Researcher: The target is the sulfur carrier subunit of molybdopterin synthase from Paracoccaceae, and the binder is an antibody Fv.

Target sequence: MVEINLWSGLRRLAGDQVVIPVTGSTVRAILDALVAAHPALAPVIKAGVSVSVNGEIVTDLNAPVAETDEVYLIQRIKGG

Starting Fv: VH: QVQLQESGPGLVEPSGTLSLTCAVSGGSISSDSGWTWVRQTPGTGLEWIGEIHLKVGTFYNPSLKSRVTISVDKSKNQFSLKLSSVIAADTAAYYCARHDFYDGGFDYWGQGTLVTVSS VL: DIQMTQSPSSLSASVGDRVSITCRASQNIDGIVNWYQQKPGKAPKLLINADGNLASGVPSRVSGSGSGTDFTLTISSLQSEDFATYYCQQGYVIPLTFGQGTKVEIK

A model of the two together, with the target as the first chain:
Amino acid sequence: MVEINLWSGLRRLAGDQVVIPVTGSTVRAILDALVAAHPALAPVIKAGVSVSVNGEIVTDLNAPVAETDEVYLIQRIKGG
Amino acid sequence: QVQLQESGPGLVEPSGTLSLTCAVSGGSISSDSGWTWVRQTPGTGLEWIGEIHLKVGTFYNPSLKSRVTISVDKSKNQFSLKLSSVIAADTAAYYCARHDFYDGGFDYWGQGTLVTVSS
Amino acid sequence: DIQMTQSPSSLSASVGDRVSITCRASQNIDGIVNWYQQKPGKAPKLLINADGNLASGVPSRVSGSGSGTDFTLTISSLQSEDFATYYCQQGYVIPLTFGQGTKVEIK
Repeated sequence: MVEINLWSGLRRLAGDQVVIPVTGSTVRAILDALVAAHPALAPVIKAGVSVSVNGEIVTDLNAPVAETDEVYLIQRIKGG
Repeated sequence: QVQLQESGPGLVEPSGTLSLTCAVSGGSISSDSGWTWVRQTPGTGLEWIGEIHLKVGTFYNPSLKSRVTISVDKSKNQFSLKLSSVIAADTAAYYCARHDFYDGGFDYWGQGTLVTVSS
Repeated sequence: DIQMTQSPSSLSASVGDRVSITCRASQNIDGIVNWYQQKPGKAPKLLINADGNLASGVPSRVSGSGSGTDFTLTISSLQSEDFATYYCQQGYVIPLTFGQGTKVEIK
């Protein structure tokens, strides 16, 4: 499973969990799995979170993700 | 105890590049923390410039976009700020700080350094 | 950007007084607010993080409260060392933003 690390504000939408294991092999798949496990994250993710994979921000939802990858989810202002 | 110390020139010419370094002691730059630059201009409040986190990425305030670069020198346990094409409004006290990614606060700060952009 | 608006801009109070400083966010920040104290010529110092924890060395007379968009820093019995400027800061979304500050003057 891929471990997703949450920015402090996001963890409050996921039962105060800091790291959430999900199944998936693409950025899209792991975000879909995350929302399925924690529906309260859906509006924030739809509003445009940033996804970091191994220290790089990834914008391509079809980008591959391995189980050993370090994945972080961060909130940023989409229009700012 | 983690300690942070800014260094760099206190005067920069207009259109030049502001360049500062933050030395980290009592802890590792490679720790699971964000390394942040904040400035405070006379008569205005605090402004977050940006942050580098080695496992997460580098983030900049959109108001300073394209002019700012933050980087890490792991061998010296330091991180740095470069701000290009400076103007008088960039005159400020510049602080480096540690950002606890999970707590959301800036728990350690440098003493600050005043940088003046000459008119 | 999330704007953080503090009030009052300044206040004067006597030692022993209870003082409160408010901070309003321009949108819901889910309680993710940090508070800092700054004395002249010094860097800001973290007082209370978003989880409500006092930073090391901060006395228990300092407390934080609030939710949604409205947050309050309270000093229950003002002391001479509390003369300073206080800032709130949202840690909810990047870019991180600070309030404009509240100056506390002790009479």

Where does the antibody sit?

Modeller: It covers the loop from W7 to G9, the helical R11 and R12, a strand surface including S52, E70, Y72 and I74, and the tail from Q75 onward. Target residues have no prefix, while H: and L: mark the heavy and light chains, each numbered sequentially. All structures and binding outcomes here are predictions from modelling, with nothing measured.

Researcher: What does H:D32->S do in CDR-H1?

Modeller: The modelled interface improves greatly. Both aspartate and serine only graze Y72, and L:D51 even loses its salt bridge to R12, so the contacts do not explain the gain. A small neutral side chain may be easier to accommodate beside the ring than a carboxylate. This variant becomes the parent sequence.

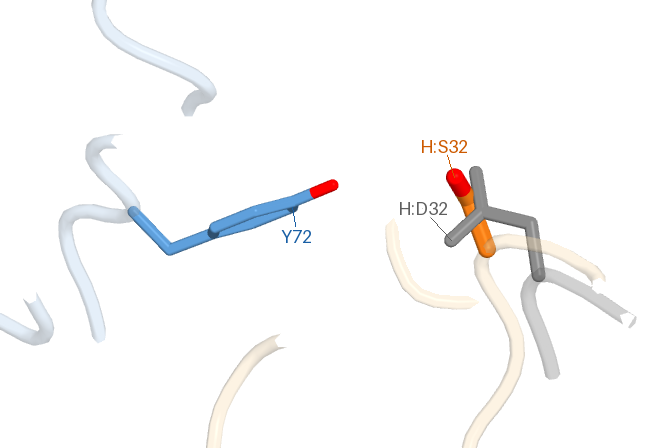
H:D32->S near Y72, with the old side chain gray, the new one orange and target residues blue. Only one of the repeated predictions is pictured each time, with dashes for its possible hydrogen bonds; the text goes by what most predictions agree on, which may be fewer bonds.

Researcher: And L:V93->A, in CDR-L3?

Modeller: It is predicted to weaken binding sharply. Valine rests against R76, whereas alanine just brushes Q75, and H:Y102 also loses contact with N5. A single methyl group probably offers too little surface to the target's tail. Valine stays.

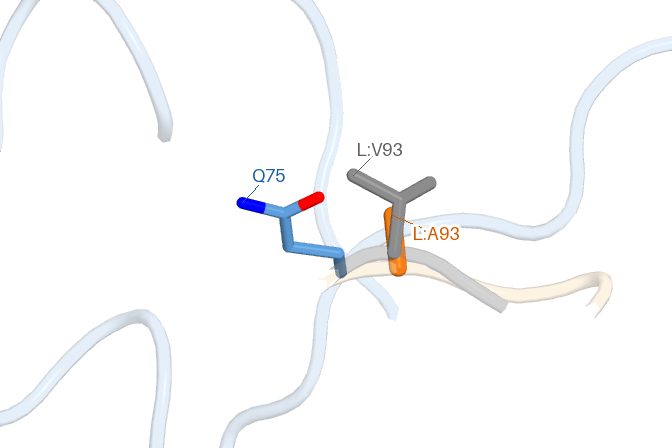
L:V93->A beside Q75, with the old binder laid onto the new pose.

Researcher: How does H:K55->Y fare in CDR-H2?

Modeller: That is computed to be highly unfavorable. Lysine forms a salt bridge with E70, lies against E70 and Y72, and shares a backbone hydrogen bond with G55. With tyrosine, the model finds no reliable pose. Losing the positive partner for E70 is a plausible cause, and lysine is kept.

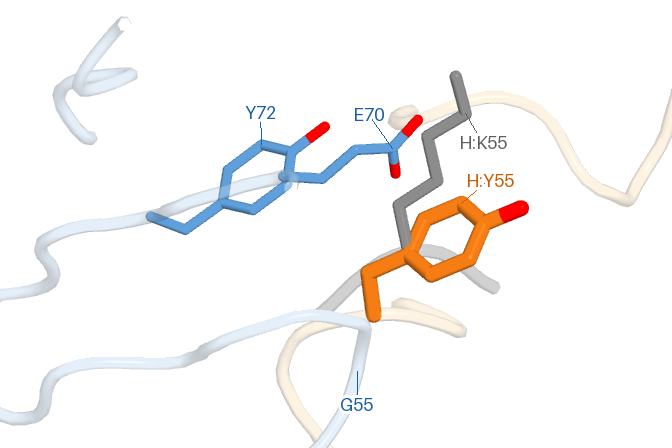
H:K55->Y with target residues G55, E70 and Y72.

Researcher: What about H:F101->L in CDR-H3?

Modeller: The modelled interface deteriorates badly. Phenylalanine touches N5, L6, W7, Y72 and I74, and its backbone hydrogen-bonds to that of S8. The leucine variant cannot be placed with confidence. Leucine is also hydrophobic, so the flat ring's fit between W7 and Y72 probably matters. The parent sequence is unchanged.

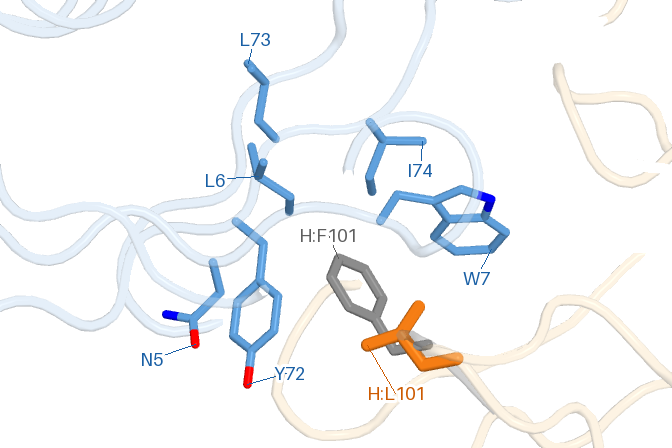
H:F101->L among N5, L6, W7, Y72, L73 and I74.

Researcher: What follows from L:I94->V in CDR-L3?

Modeller: It is expected to hurt a great deal. In the parent sequence, isoleucine sits against I77 while its backbone pairs with those of R76 and K78. Valine is just one carbon smaller, yet its pose is uncertain. The extra reach may help hold the tail in place, and valine is discarded.

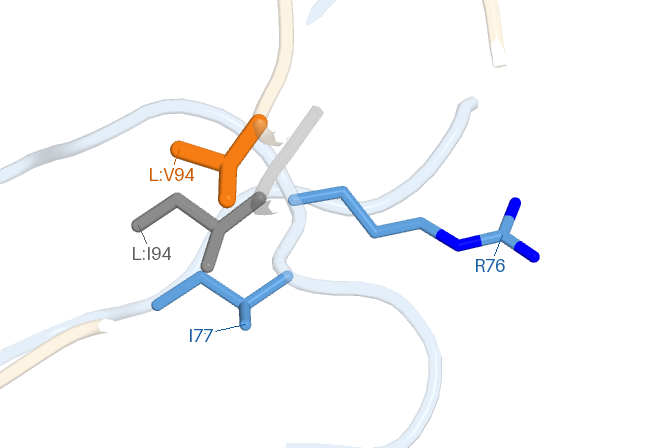
L:I94->V next to R76 and I77.

Researcher: And L:I94->F at the same position?

Modeller: Phenylalanine is predicted to weaken binding, though less severely than valine. It preserves both backbone bonds and the I77 contact, and also reaches Q75. Those contacts alone do not account for the decline, but a rigid ring may fit awkwardly here. Isoleucine remains.

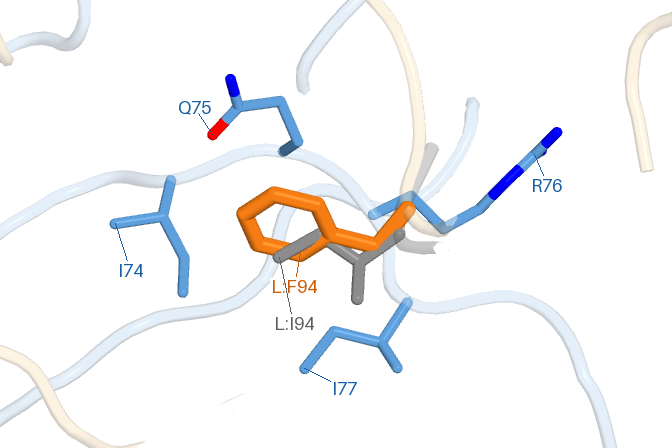
L:I94->F alongside I74, Q75, R76 and I77.

Researcher: How about L:I94->M?

Modeller: Methionine is computed to be favorable. Like phenylalanine, it adds Q75 to the I77 contact and retains the backbone bonds to R76 and K78. Elsewhere, L:D51 comes up against R11. Since valine and phenylalanine both fall short, I infer that this spot suits length combined with flexibility. L:M94 enters the parent sequence.

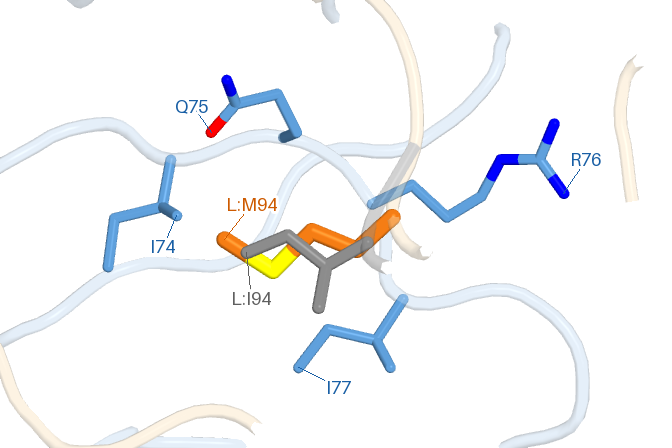
L:I94->M alongside I74, Q75, R76 and I77.

Researcher: What does H:K55->M do?

Modeller: It is predicted to weaken binding substantially. Lysine bridges to E70, leans on Y72 and bonds to the G55 backbone, while methionine yields no dependable pose. Methionine approximates lysine's shape without its charge, so together with tyrosine it points to the salt bridge as the likely requirement. Lysine stays.

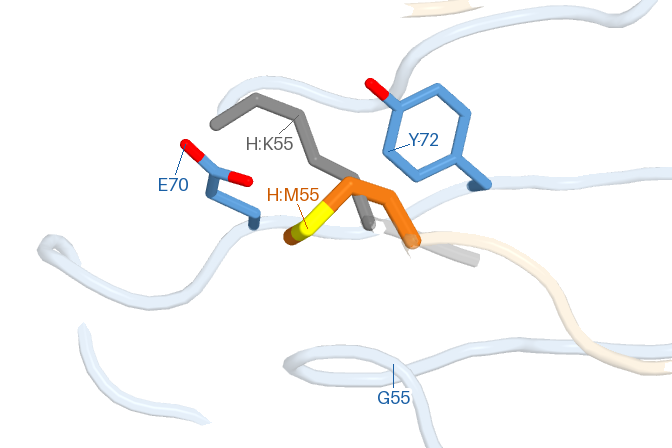
H:K55->M with G55, E70 and Y72.

Researcher: What happens with H:G104->R in CDR-H3?

Modeller: The modelled interface deteriorates markedly. Glycine has only a glancing contact with S8, but arginine puts a positive charge near R11. The salt bridge from H:D103 to R11 disappears, as do the backbone bond from H:F101 to S8 and the contact of L:D30 with V44. New light-chain contacts with S8 and R12 do not compensate. Repulsion is a likely cause, and glycine is retained.

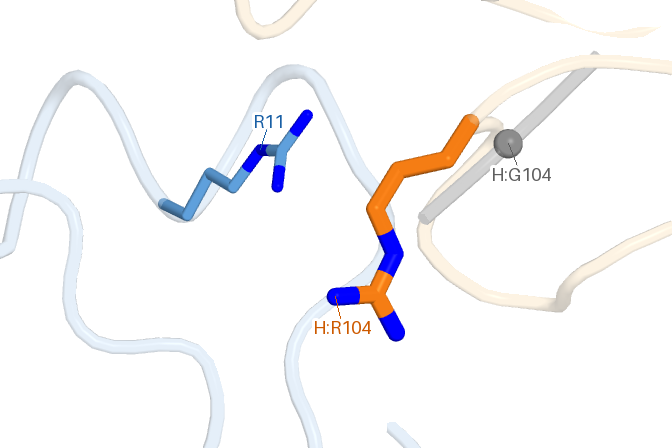
H:G104->R near R11, with the old binder laid onto the new pose.

Researcher: And H:F101->W?

Modeller: Tryptophan is expected to hurt considerably. It still meets W7 and Y72 and touches I74, but gives up N5, L6 and the backbone bond to S8. H:Y102 also loses its contact with N5, despite gains elsewhere such as a hydrogen bond from H:K65 to the G80 backbone. With leucine unfavorable too, the site seems closely matched to phenylalanine, which stays.

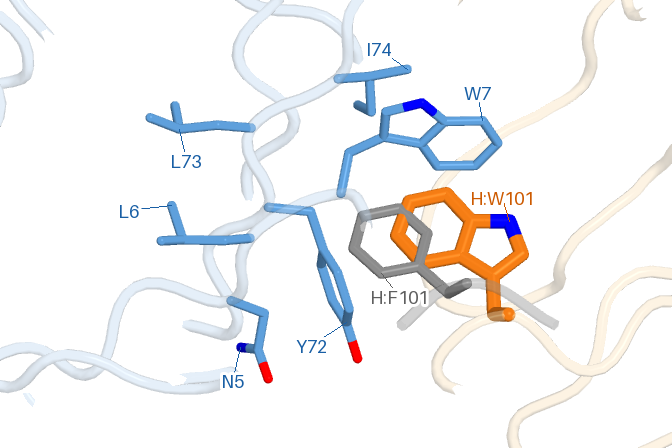
H:F101->W among N5, L6, W7, Y72, L73 and I74.

Researcher: How does L:V93->Y turn out?

Modeller: It is computed to be strongly unfavorable. Valine now contacts R76 and K78, whereas tyrosine spreads over Q75, R76 and I77. The heavy chain gains contacts with E70, R76 and W7, but H:F101 loses N5, L:I32 loses W7 and L:D30 loses V44. The larger ring may shift how the Fv sits. Given the alanine result, an intermediate size appears preferable, and valine is kept.

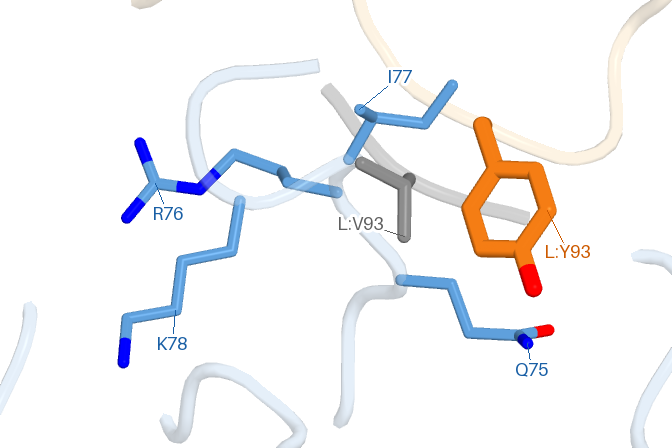
L:V93->Y beside Q75, R76, I77 and K78.

Researcher: What about H:Y102->N in CDR-H3?

Modeller: A large loss of binding is predicted. Tyrosine hydrogen-bonds to N5 and lies against both N5 and V18. With asparagine, the model settles on no trustworthy arrangement. Asparagine can form hydrogen bonds too, but it presumably lacks the reach and ring surface to serve both partners. Tyrosine remains.

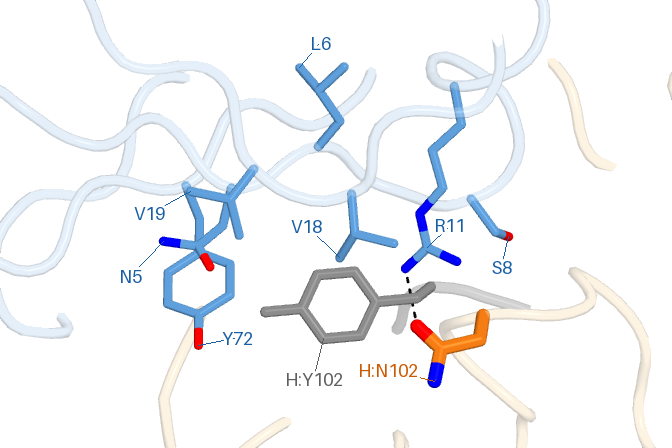
H:Y102->N with N5, L6, S8, R11, V18, V19 and Y72.

Researcher: And H:V56->L in CDR-H2?

Modeller: The modelled interface deteriorates steeply. Valine nestles against Y72 and I74 while its backbone hydrogen-bonds to S52. Leucine leaves the pose unresolved. It is longer and branches farther from the backbone, which may crowd a snug site, so the parent sequence keeps valine.

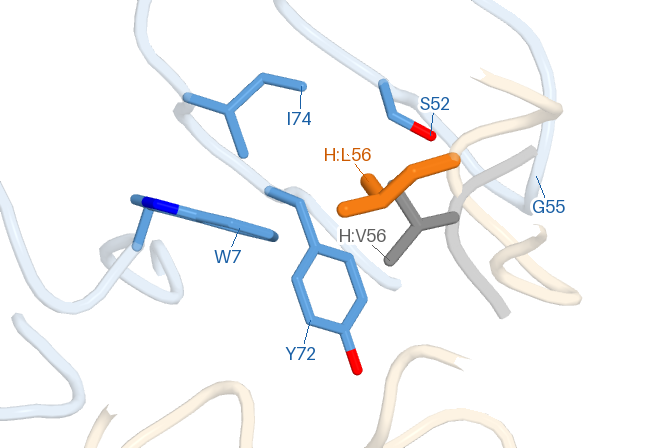
H:V56->L near W7, S52, G55, Y72 and I74.

Researcher: What does H:G105->Y do in CDR-H3?

Modeller: It is expected to help. Glycine only skims S8, and tyrosine makes no consistent target contact. Elsewhere, H:S32 gains a hydrogen bond to Y72, H:K55 lies against E70 and H:F59 meets R76, while light-chain contacts with V44, W7 and R11 are lost. The benefit is presumably indirect, perhaps through steadying the loop or the pairing of the chains. H:Y105 is carried forward.

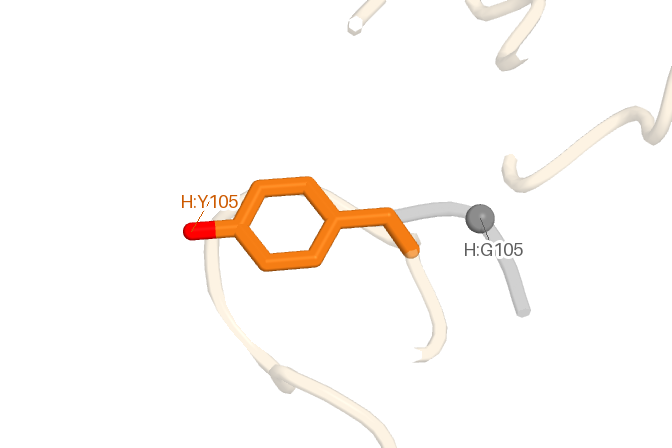
H:G105->Y, with no target residue close enough to be drawn.

Researcher: And H:V56->K?

Modeller: Lysine is computed to be very unfavorable. No credible pose emerges to replace valine's contacts with Y72 and I74 and its backbone bond to S52. Charge may be unwelcome on this hydrophobic patch, but uncharged leucine also fares poorly, so excess length could explain both. Valine is retained.

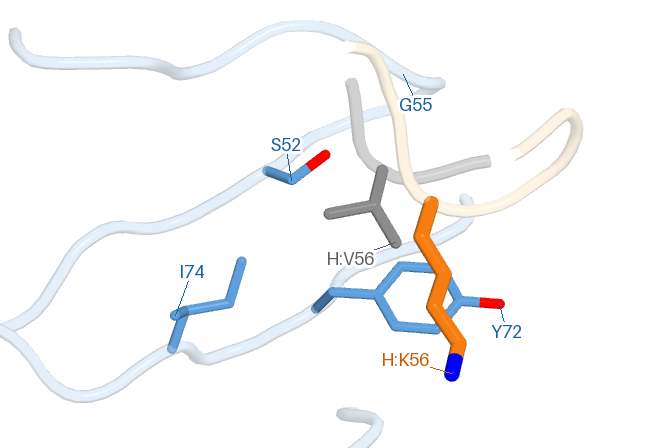
H:V56->K near S52, G55, Y72 and I74.

Researcher: Which design comes out best overall?

Modeller: The one carrying H:D32->S/L:I94->M/H:G105->Y. Its modelled interface is confident and greatly improved over the start.

Final Fv: VH: QVQLQESGPGLVEPSGTLSLTCAVSGGSISSSSGWTWVRQTPGTGLEWIGEIHLKVGTFYNPSLKSRVTISVDKSKNQFSLKLSSVIAADTAAYYCARHDFYDGYFDYWGQGTLVTVSS VL: DIQMTQSPSSLSASVGDRVSITCRASQNIDGIVNWYQQKPGKAPKLLINADGNLASGVPSRVSGSGSGTDFTLTISSLQSEDFATYYCQQGYVMPLTFGQGTKVEIK

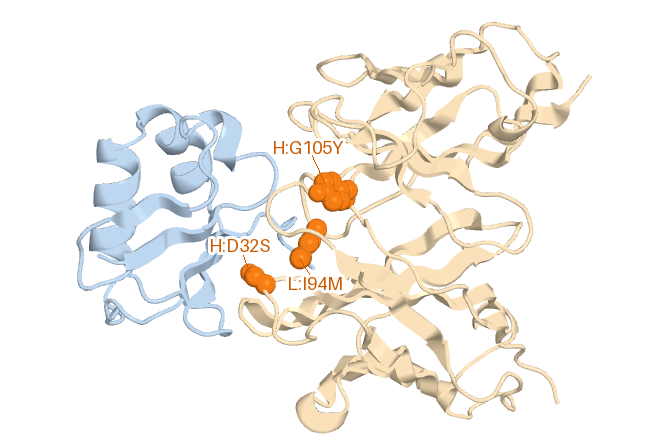
The whole final complex, with the target pale blue, the binder pale orange and side chains that differ from the start as orange spheres.

Researcher: So what does this target want from a binder?

Modeller: The predictions favor closely fitted side chains around W7, Y72 and I74: phenylalanine at H:101 and compact valine at H:56. Nearby, they favor tyrosine at H:102 to span N5 and V18, and small, neutral serine at H:32 beside Y72.

They also favor complementary charge, with lysine at H:55 facing E70. In the final model, H:D103 pairs with R11, and L:D51 with both R11 and R12, although neither aspartate is varied here.

Along the tail, the preference is for valine at L:93 and flexible methionine at L:94, whose backbone bonds to Q75 and I77 in the final model. Tyrosine at H:105 appears to help without a steady contact of its own.

The predictions argue against removing the charge at H:55, placing a positive side chain near R11, lengthening H:56, shortening H:102 or L:94, or making H:101 or L:93 either smaller or larger. Touching more target residues is not enough, as the rings at L:93 and L:94 illustrate.